# Learning one nanobody interface by changing it: a *Plasmodiidae* high mobility group protein

Target, a high mobility group protein from Plasmodiidae (possibly one domain of it): MYIYYILSSVLYMSSYIFYEFVSKQIDKMATKTQKKVIKKQNKKKKKDPLAPKRALSAYMFYVKDKRLEIIQERPELAKEVAQVGKLIGEAWGQLTPAQKAPYEKKAELDKVRYSKEIEEYRKTKE

Starting nanobody, the binder and first running best, numbered straight along the chain: QVQLQESGGGLVQAGGSLRLSCAASGSDYSIDDMGWYRQAPGKQREFVAISTDERTVYAGSVKGRFTISRDNAKNTVYLQMNSLEPEDTAVYYCNVLEDLKLYWGQGTQVTVSA

Predicted structure:
Amino acid sequence: MYIYYILSSVLYMSSYIFYEFVSKQIDKMATKTQKKVIKKQNKKKKKDPLAPKRALSAYMFYVKDKRLEIIQERPELAKEVAQVGKLIGEAWGQLTPAQKAPYEKKAELDKVRYSKEIEEYRKTKE
Amino acid sequence: QVQLQESGGGLVQAGGSLRLSCAASGSDYSIDDMGWYRQAPGKQREFVAISTDERTVYAGSVKGRFTISRDNAKNTVYLQMNSLEPEDTAVYYCNVLEDLKLYWGQGTQVTVSA
Repeated sequence: MYIYYILSSVLYMSSYIFYEFVSKQIDKMATKTQKKVIKKQNKKKKKDPLAPKRALSAYMFYVKDKRLEIIQERPELAKEVAQVGKLIGEAWGQLTPAQKAPYEKKAELDKVRYSKEIEEYRKTKE
Repeated sequence: QVQLQESGGGLVQAGGSLRLSCAASGSDYSIDDMGWYRQAPGKQREFVAISTDERTVYAGSVKGRFTISRDNAKNTVYLQMNSLEPEDTAVYYCNVLEDLKLYWGQGTQVTVSA
């Protein structure tokens, strides 16, 4: 079984063990903050196939773009997600704000798409 | 938690054709890459074909004989295999990339007899 590293902004998902630990802490926090309100909602019930697909970050749009370039040259790397992701993450970290701007714009548009879709989805559940 | 369901493998004579399918379900994010790899007995798993949003890429040994396609509405990828040769005998695995995680199917056997 492969251990996959997810390249995302910041250090949120740097290793499999860390990812599992953080996921458990998030679940504990959600349960603990209940004394606030009944939060029903939640987050993790992703079994509804009608639920909108989540919004992508600027970094994830960059990863998609650069992965395409790498796989065009070296198709055998398509299965090396962690190795390719490390290279792309290093490249992302060196981009200037101007170079990041197109991806930030894509992410902003996708947030709008998701917000609209999630509002319509909630109407179907009311 | 993407789940993959492969089908379409089997036994065929050289020169024949088979079409493989792989359906993905359970994704939270849009699926990015969908592809096919194969592994013959005693060999390493090797790349066959991949479909991204805009392009397809083939291994040199199958170019012109195999065609990958996908139906994004069904999250399904297909591999049309024509002019099959005995050296195409292998377990064929589909894979998909979703949220930077790679998911593999369990594989379907393709056997090409002389």

The structures and the binding effects described here are all computed, and none has been measured.

## 1. L to W at position 97

L97 sits in CDR3 of the binder. How does binding respond when it becomes W?

Prediction: The variant ranks better than the starting design, so W97 is carried forward. L97 rests against the target's R67 and V81. W97 keeps both neighbors and adds V63, while Y29 of the binder gains A55 and M60 and L100 gains Y59. A likely reason is that the larger aromatic side chain covers more of this mixed surface, which is nonpolar at V63 and V81 and charged at R67.

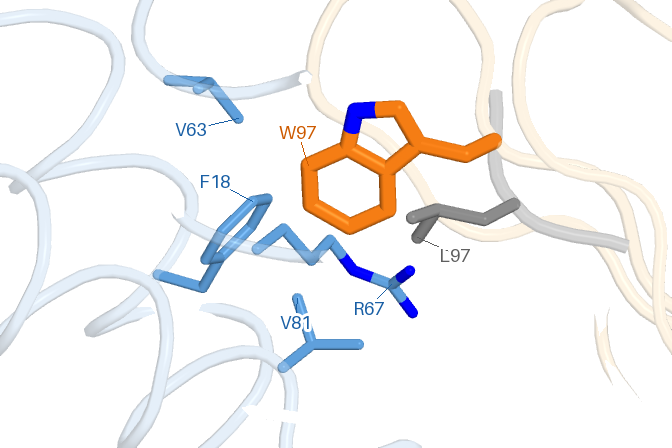
L to W at position 97, with the old side chain in gray, the new one in orange and the target's F18, V63, R67 and V81 in blue. Dashes in these pictures mark polar contacts in a single prediction; the discussion ignores those that don't recur across predictions.

## 2. L to A at position 102

L102 is also in CDR3. What if its side chain is cut back to A?

Prediction: This change is predicted to diminish binding severely, and L102 stays. In the running best, L102 lies against the target's V81. With A102 the model no longer settles on a reliable placement of the binder, so there are no new contacts to read. The loss probably reflects missing nonpolar bulk, since A offers much less of it to V81.

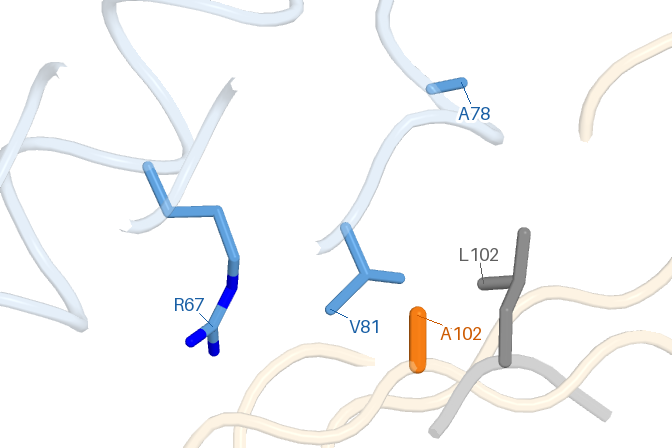
L to A at position 102, shown with the target's R67, A78 and V81.

## 3. K to R at position 101

K101 is the neighbor of L102 in CDR3. Does exchanging it for R, another positively charged residue, matter?

Prediction: The change is tolerated, scoring about level with the running best, and K101 is kept. Neither K101 nor R101 holds a lasting contact with the target. That fits the flat result: the charge is preserved, and the side chain appears to do little at the interface in either form.

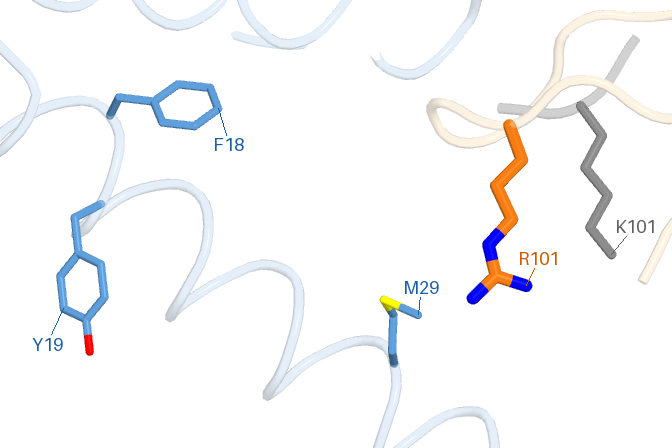
K to R at position 101, shown with the target's F18, Y19 and M29.

## 4. T to A at position 52

T52 belongs to CDR2. Can the binder do without its hydroxyl group?

Prediction: Binding is expected to stay about the same, and the running best keeps T52. Both T52 and A52 touch the target's L68. The variant also gains a hydrogen bond from the side chain of Y37, in the binder's framework, to the backbone of P75, but without a visible benefit in rank. Since L68 is nonpolar, the small carbon-rich part common to T and A may be all that counts here.

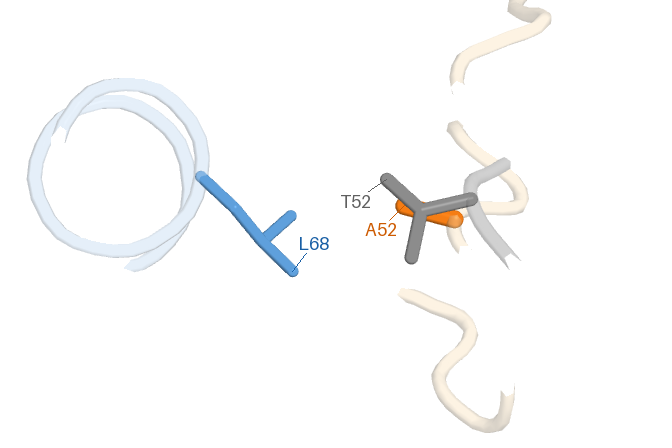
T to A at position 52, shown with the target's L68.

## 5. Y to D at position 29

Y29 is in CDR1. What follows from replacing its aromatic ring with the short, negatively charged D?

Prediction: The variant ranks far worse, so Y29 remains. In the running best, Y29 spans four target residues: R54, A55, L56 and M60. Once D29 takes its place, the model finds no dependable arrangement of the two proteins. The probable cause is the loss of a broad aromatic surface, which D cannot supply even though its charge is opposite to that of R54.

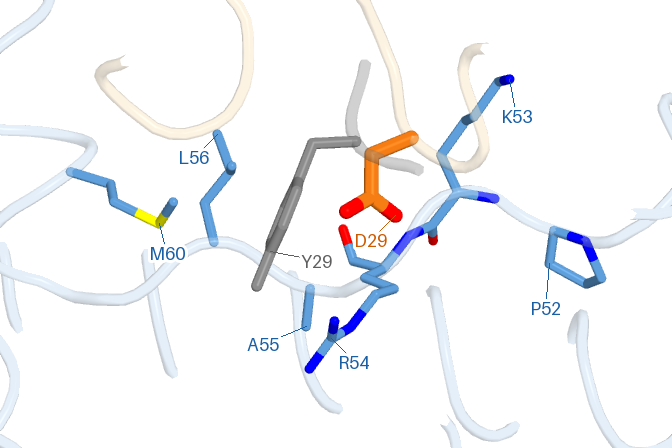
Y to D at position 29, with the variant laid onto the running best's pose and the target's P52, K53, R54, A55, L56 and M60 drawn.

## 6. S to D at position 30 and D to L at position 32

Two CDR1 residues change together, one gaining a negative charge and the other giving one up. Where does that leave the binder?

Prediction: The pair is predicted to boost binding, and D30 and L32 both join the running best. Position 30 stays against the target's K53, although D30 also comes near D110, a like charge. At position 32, D forms a salt bridge with K64, whereas L gives that up and reaches L56 and F61 while still touching K64. Elsewhere, Y37 gains a hydrogen bond to R67, F47 meets I71 and T52 meets K64. Added nonpolar contact at L32 may outweigh the lost salt bridge, but the two changes are not separated.

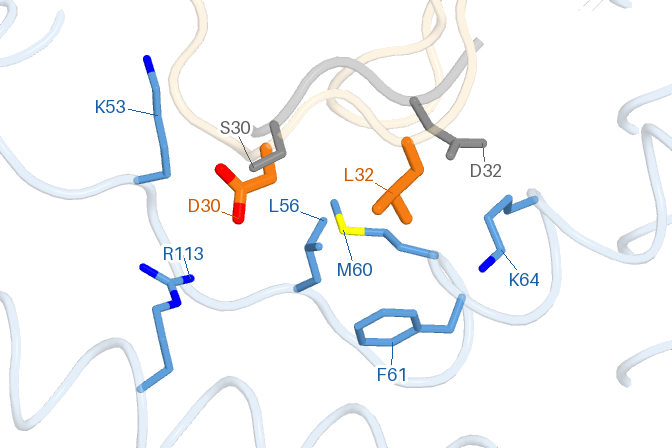
S to D at position 30 and D to L at position 32, shown with the target's K53, L56, M60, F61, K64 and R113.

## 7. L to D at position 32 and W to L at position 97

Both positions return to their starting residues while D30 stays. Does the binder hold up?

Prediction: The variant scores far below the running best, which keeps L32 and W97. D32 regains its salt bridge with the target's K64 but loses L56 and F61, and L97 no longer reaches V63. The binder settles differently, and Y29 loses A55 and M60. New contacts from Y37 to the backbone of K79, V57 to P75 and L102 to K79 do not make up for this. The loss of nonpolar contact at both sites is a plausible reason, though their shares cannot be told apart.

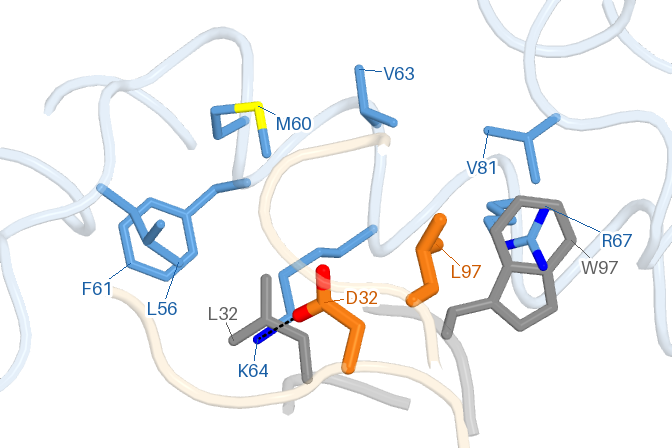
L to D at position 32 and W to L at position 97, shown with the target's L56, M60, F61, V63, K64, R67 and V81.

## 8. L to Y at position 32 and L to R at position 102

What if L32 in CDR1 becomes aromatic while L102 in CDR3 becomes positively charged?

Prediction: The double change is expected to hurt badly, and neither part is kept. L32 had been lying along the target's L56, F61 and K64, and L102 against V81. The variant yields no trustworthy complex, so neither new side chain can be assigned a contact. A charged R is a poor substitute for L beside nonpolar V81, which may contribute; what Y32 does by itself remains unknown.

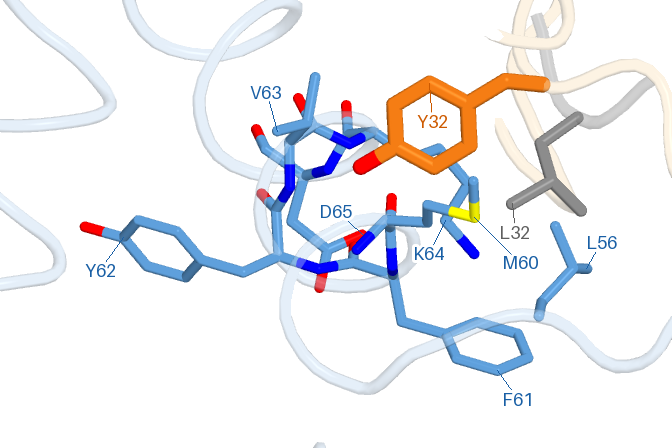
L to Y at position 32, with the variant laid onto the running best's pose and the target's L56, M60, F61, Y62, V63, K64 and D65 drawn.

## 9. G to P at position 26

G26 lies at the start of CDR1. How does the loop take to the much stiffer P?

Prediction: The change is predicted to be damaging, and G26 stays. G26 makes only a slight contact with the target's K47, while P26 rests on P49, and D33 gains L68. Against those gains, the S27 side chain loses its hydrogen bond to K53, and Y29 loses A55 and L56. P restricts the backbone, so it may disturb the neighboring loop contacts more than its own new contact repays.

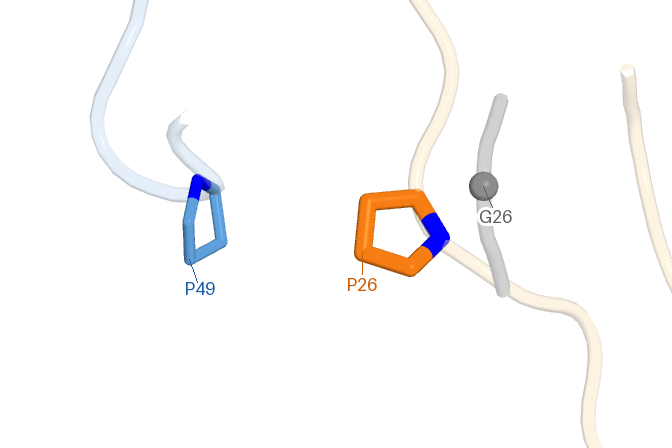
G to P at position 26, with the old binder laid onto the new pose and the target's P49 drawn.

## 10. N to W at position 95 and L to K at position 100

Two CDR3 residues change, one to a large aromatic and one to a positive charge. What is the combined effect?

Prediction: This variant ranks far worse, leaving N95 and L100 in the running best. N95 has only a marginal contact with the target's R67, but L100 sits among Y59, M60 and V63. The changed binder cannot be placed with confidence. K100 would bring a charge to a largely nonpolar patch, a reasonable suspect, although W95 could also be responsible.

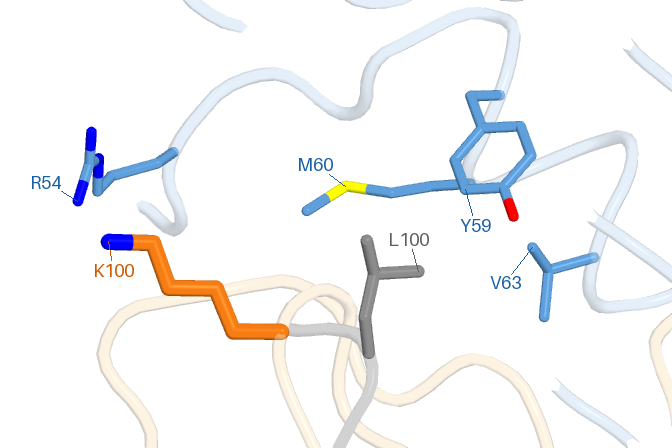
L to K at position 100, with the variant laid onto the running best's pose and the target's R54, Y59, M60 and V63 drawn.

## 11. W to D at position 97

One of W97's neighbors on the target is the positively charged R67. Could a D at this CDR3 position serve instead?

Prediction: No; the change is predicted to diminish binding greatly, and W97 is retained. W97 touches the target's V63, R67 and V81 together. With D97, the model offers no stable picture of the complex. The opposite charge to R67 evidently does not rescue the variant, probably because D has too little nonpolar surface for V63 and V81.

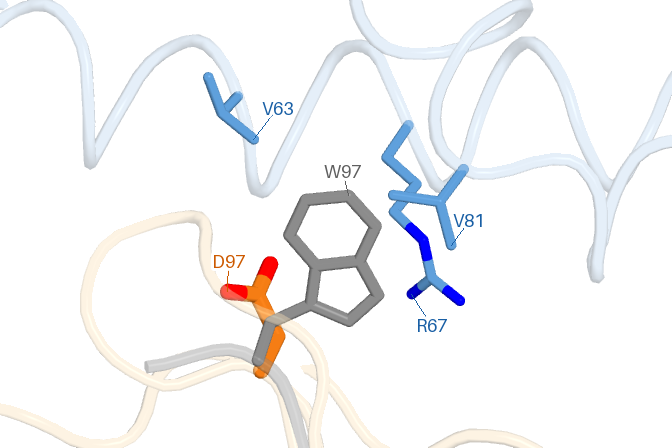
W to D at position 97, with the variant laid onto the running best's pose and the target's V63, R67 and V81 drawn.

## 12. Y to I at position 29 and L to I at position 100

Here both new residues are nonpolar, one in CDR1 and one in CDR3. Is that enough?

Prediction: The pair scores far below the running best, so Y29 and L100 stay. Y29 contacts the target's R54, A55, L56 and M60 and also hydrogen-bonds to R54; L100 contacts Y59, M60 and V63. No convincing placement survives the double change. I29 lacks both the aromatic ring and the hydroxyl of Y, which may explain part of the loss, but the share due to I100 is unresolved.

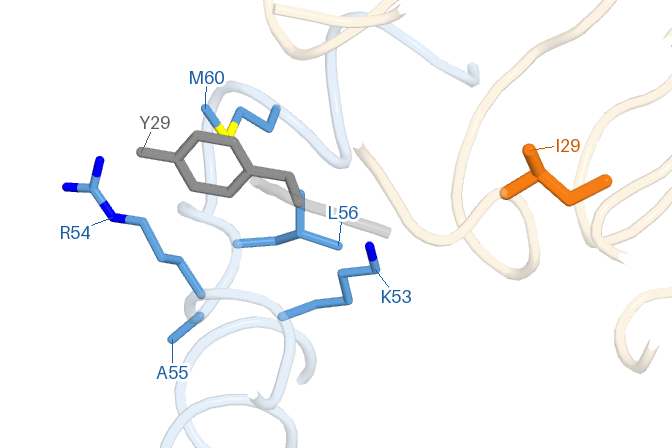
Y to I at position 29, with the variant laid onto the running best's pose and the target's K53, R54, A55, L56 and M60 drawn.

## 13. D to H at position 28 and E to Y at position 54

D28 in CDR1 and E54 in CDR2 are both acidic. What happens when neither is?

Prediction: Together the changes are expected to hurt binding severely, and both acids remain. D28 forms a salt bridge with the target's K47 and a backbone-to-backbone hydrogen bond with R54. E54 forms salt bridges with K64 and K106, despite lying near the like-charged D65. The variant's complex cannot be modelled reliably. Losing two negative charges that face lysines is the likeliest reason, without showing which matters more.

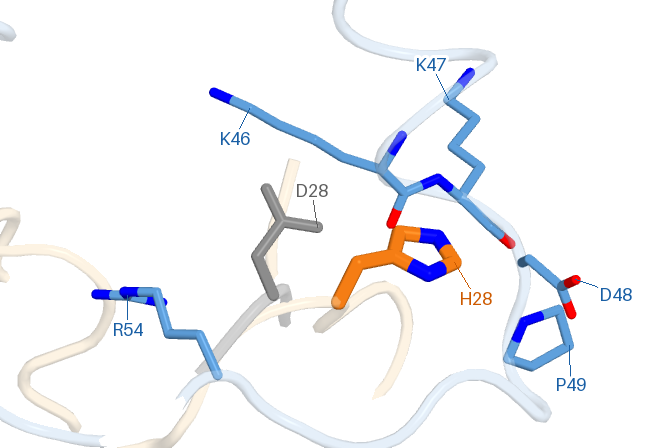
D to H at position 28, shown with the target's K46, K47, D48, P49 and R54.

## 14. Y to D at position 29 and L to Y at position 100

D returns to position 29, now accompanied by an aromatic Y at position 100. Does the combination work?

Prediction: It ranks far worse, and the running best is unchanged. This time D29 does form a salt bridge with the target's R54, but it gives up the rest of Y29's contacts. Y100 touches only M60, losing Y59 and V63. The binder moves on the target: L32 trades F61 for M60, D28 loses its backbone hydrogen bond with R54, and D30 moves away from D110. One salt bridge seems a poor exchange for so much contact, in line with D29 failing alone.

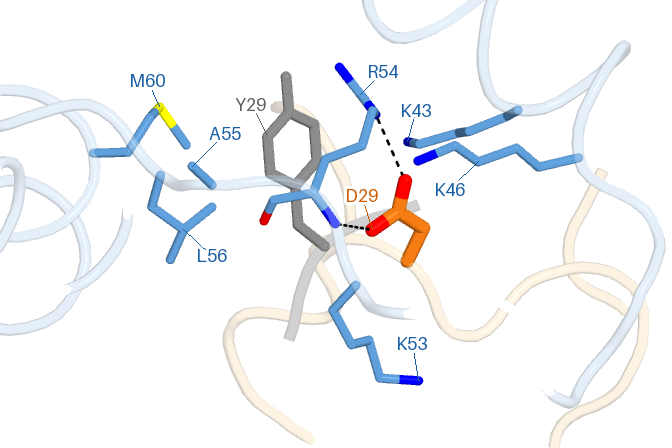
Y to D at position 29, shown with the target's K43, K46, K53, R54, A55, L56 and M60.

## 15. D to S at position 30 and D to F at position 99

S returns to position 30 in CDR1, and D99 in CDR3 becomes a large aromatic. How do the two fare together?

Prediction: The variant ranks worse, a plain loss rather than a large one, and D30 and D99 are kept. S30 still touches the target's K53. F99 gains L56 and M60, plus a hydrogen bond from its backbone to R67, where D99 had only grazed M60. D33 also gains a salt bridge with K64. Yet the binder shifts, and the S27 side chain loses its hydrogen bond to K53, Y29 loses A55 and L32 loses L56. The bulk of F may displace contacts that were already useful, but the changes are not isolated.

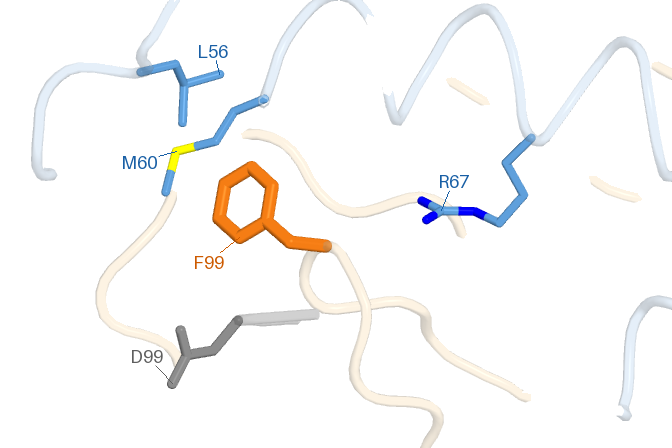
D to F at position 99, with the old binder laid onto the new pose and the target's L56, M60 and R67 drawn.

## 16. D to E at position 33 and R to V at position 55

D33 in CDR1 becomes a longer acid, and R55 in CDR2 swaps its charge for a small nonpolar side chain. What does the pair do?

Prediction: The pair is predicted to be highly advantageous, ranking far better, and E33 and V55 enter the running best. E33 keeps the salt bridge with the target's R67 and also lies against R67 and I71. V55 keeps L68 and adds Q72. The binder resettles: E54 gains L68 and V57 gains I71 and P75, while L32 gives up L56 and F61 and D30 leaves D110. E retains the needed charge on a longer chain, and V suits nonpolar L68, but the credit belongs to the pair.

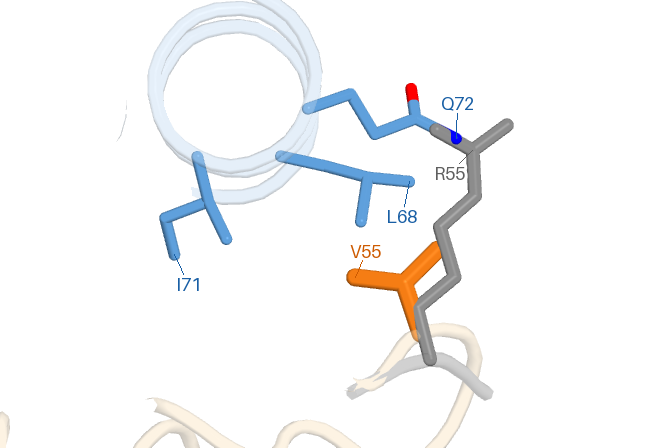
R to V at position 55, with the old binder laid onto the new pose and the target's L68, I71 and Q72 drawn.

## 17. S to E at position 27 and W to T at position 97

S27 in CDR1 gains a negative charge, and W97 in CDR3 shrinks to T. Can the binder absorb both?

Prediction: The two changes are predicted to be very damaging, so S27 and W97 stay. S27 hydrogen-bonds to the target's K53 through both its backbone and its side chain, and W97 now lies against R67 and V81. The variant leaves the model without a firm binding arrangement. T has far less surface than W and no ring, a likely contributor; the effect of E27 cannot be judged separately.

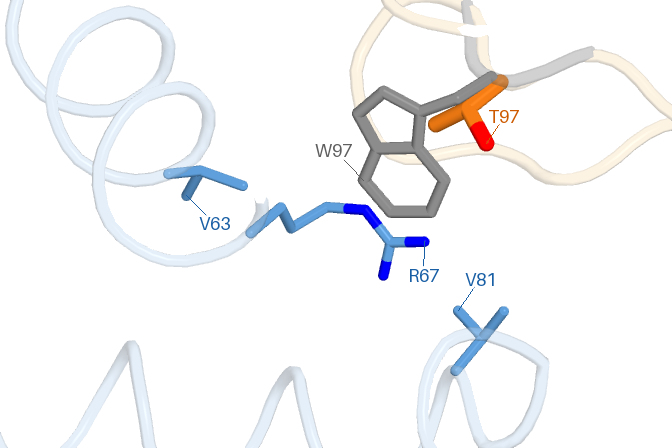
W to T at position 97, with the variant laid onto the running best's pose and the target's V63, R67 and V81 drawn.

## 18. I to L at position 50 and L to I at position 102

I50 in CDR2 and L102 in CDR3 exchange identities, so both sites stay nonpolar. Is the interface indifferent?

Prediction: Far from it: the variant scores well below the running best, and both originals remain. I50 sits against the target's I71, whereas L50 makes only faint contacts with R67, I71 and A78. I102 keeps V81 but loses K79. F47 exchanges P75 for A78, and E33 no longer lies against R67 and I71. Side-chain shape may matter at these sites, yet the contacts do not fully explain so large a drop from such mild changes.

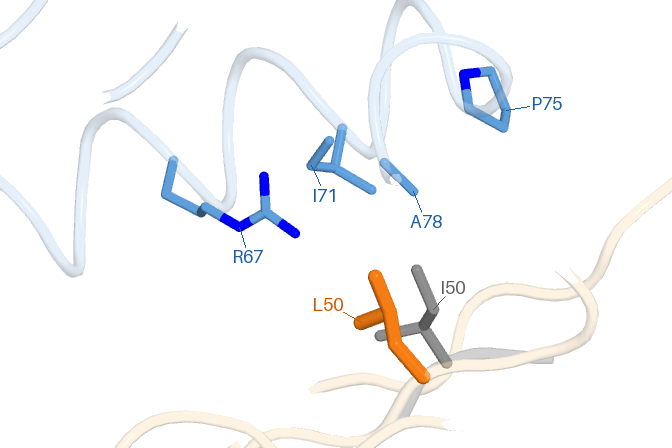
I to L at position 50, shown with the target's R67, I71, P75 and A78.

## 19. D to L at position 28 and L to Y at position 100

D28 in CDR1 loses its charge, and L100 in CDR3 becomes Y. What is the result?

Prediction: This variant is expected to bind far more weakly, and neither change is adopted. D28 pairs with the target's K47 by a salt bridge and with R54 through the backbone, while L100 touches Y59, M60 and V63. With both replaced, no credible complex emerges. L28 cannot form a salt bridge with K47, which may account for some of the loss; Y100 may add to it.

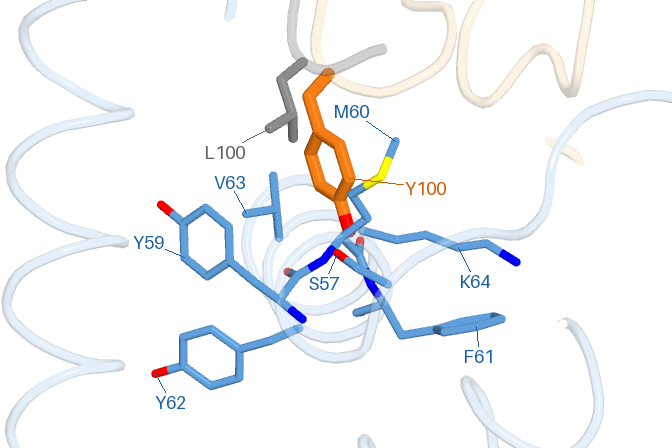
L to Y at position 100, with the variant laid onto the running best's pose and the target's S57, Y59, M60, F61, Y62, V63 and K64 drawn.

## The overall best

The best design is the one reached with E33 and V55. It differs from the start by D30, L32, E33, V55 and W97, and is predicted to bind far better.

Final nanobody: QVQLQESGGGLVQAGGSLRLSCAASGSDYDILEMGWYRQAPGKQREFVAISTDEVTVYAGSVKGRFTISRDNAKNTVYLQMNSLEPEDTAVYYCNVWEDLKLYWGQGTQVTVSA

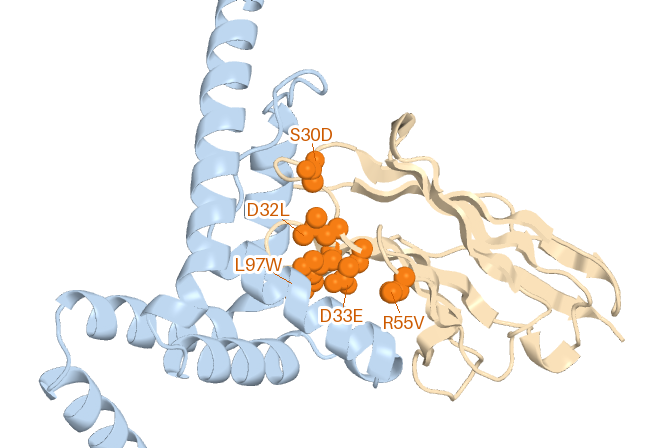
The whole final complex, with the target in pale blue, the binder in pale orange and the side chains that differ from the start as orange spheres.

## What this target wants from a binder

The predictions favor a binder that joins nonpolar and aromatic contact to well-placed negative charge. In CDR3, a large aromatic at position 97 suits V63, R67 and V81: W beats L when changed alone, and D fails alone. Position 102 wants L against V81 and K79; A fails alone, while R and I fail only in company. L at position 100 suits Y59, M60 and V63, but K, I and Y there were all tried alongside other changes, so that preference is less certain.

In CDR1, Y29 is the best choice tried for the stretch from R54 to M60, and trading it for a salt bridge is not favored. S27 hydrogen-bonds to K53, and G26 is better left flexible. The target's many lysines and arginines favor acids where they can pair: D28 with K47, E33 with R67, and D53 with K64, though D53 was never changed. E54 also appears useful, but was tested only together with D28. Acid is not welcome everywhere, as positions 29 and 97 show.

L32 and V55 belong to winning pairs, so nonpolar residues there are promising rather than proven. I50 facing I71 is likewise supported only by a paired change. Positions 52 and 101 tolerate the mild swaps tried and offer some freedom. Above all, the predictions advise against shrinking or charging the side chains that cover nonpolar target surface, and against assuming that a new contact repays the ones it disturbs.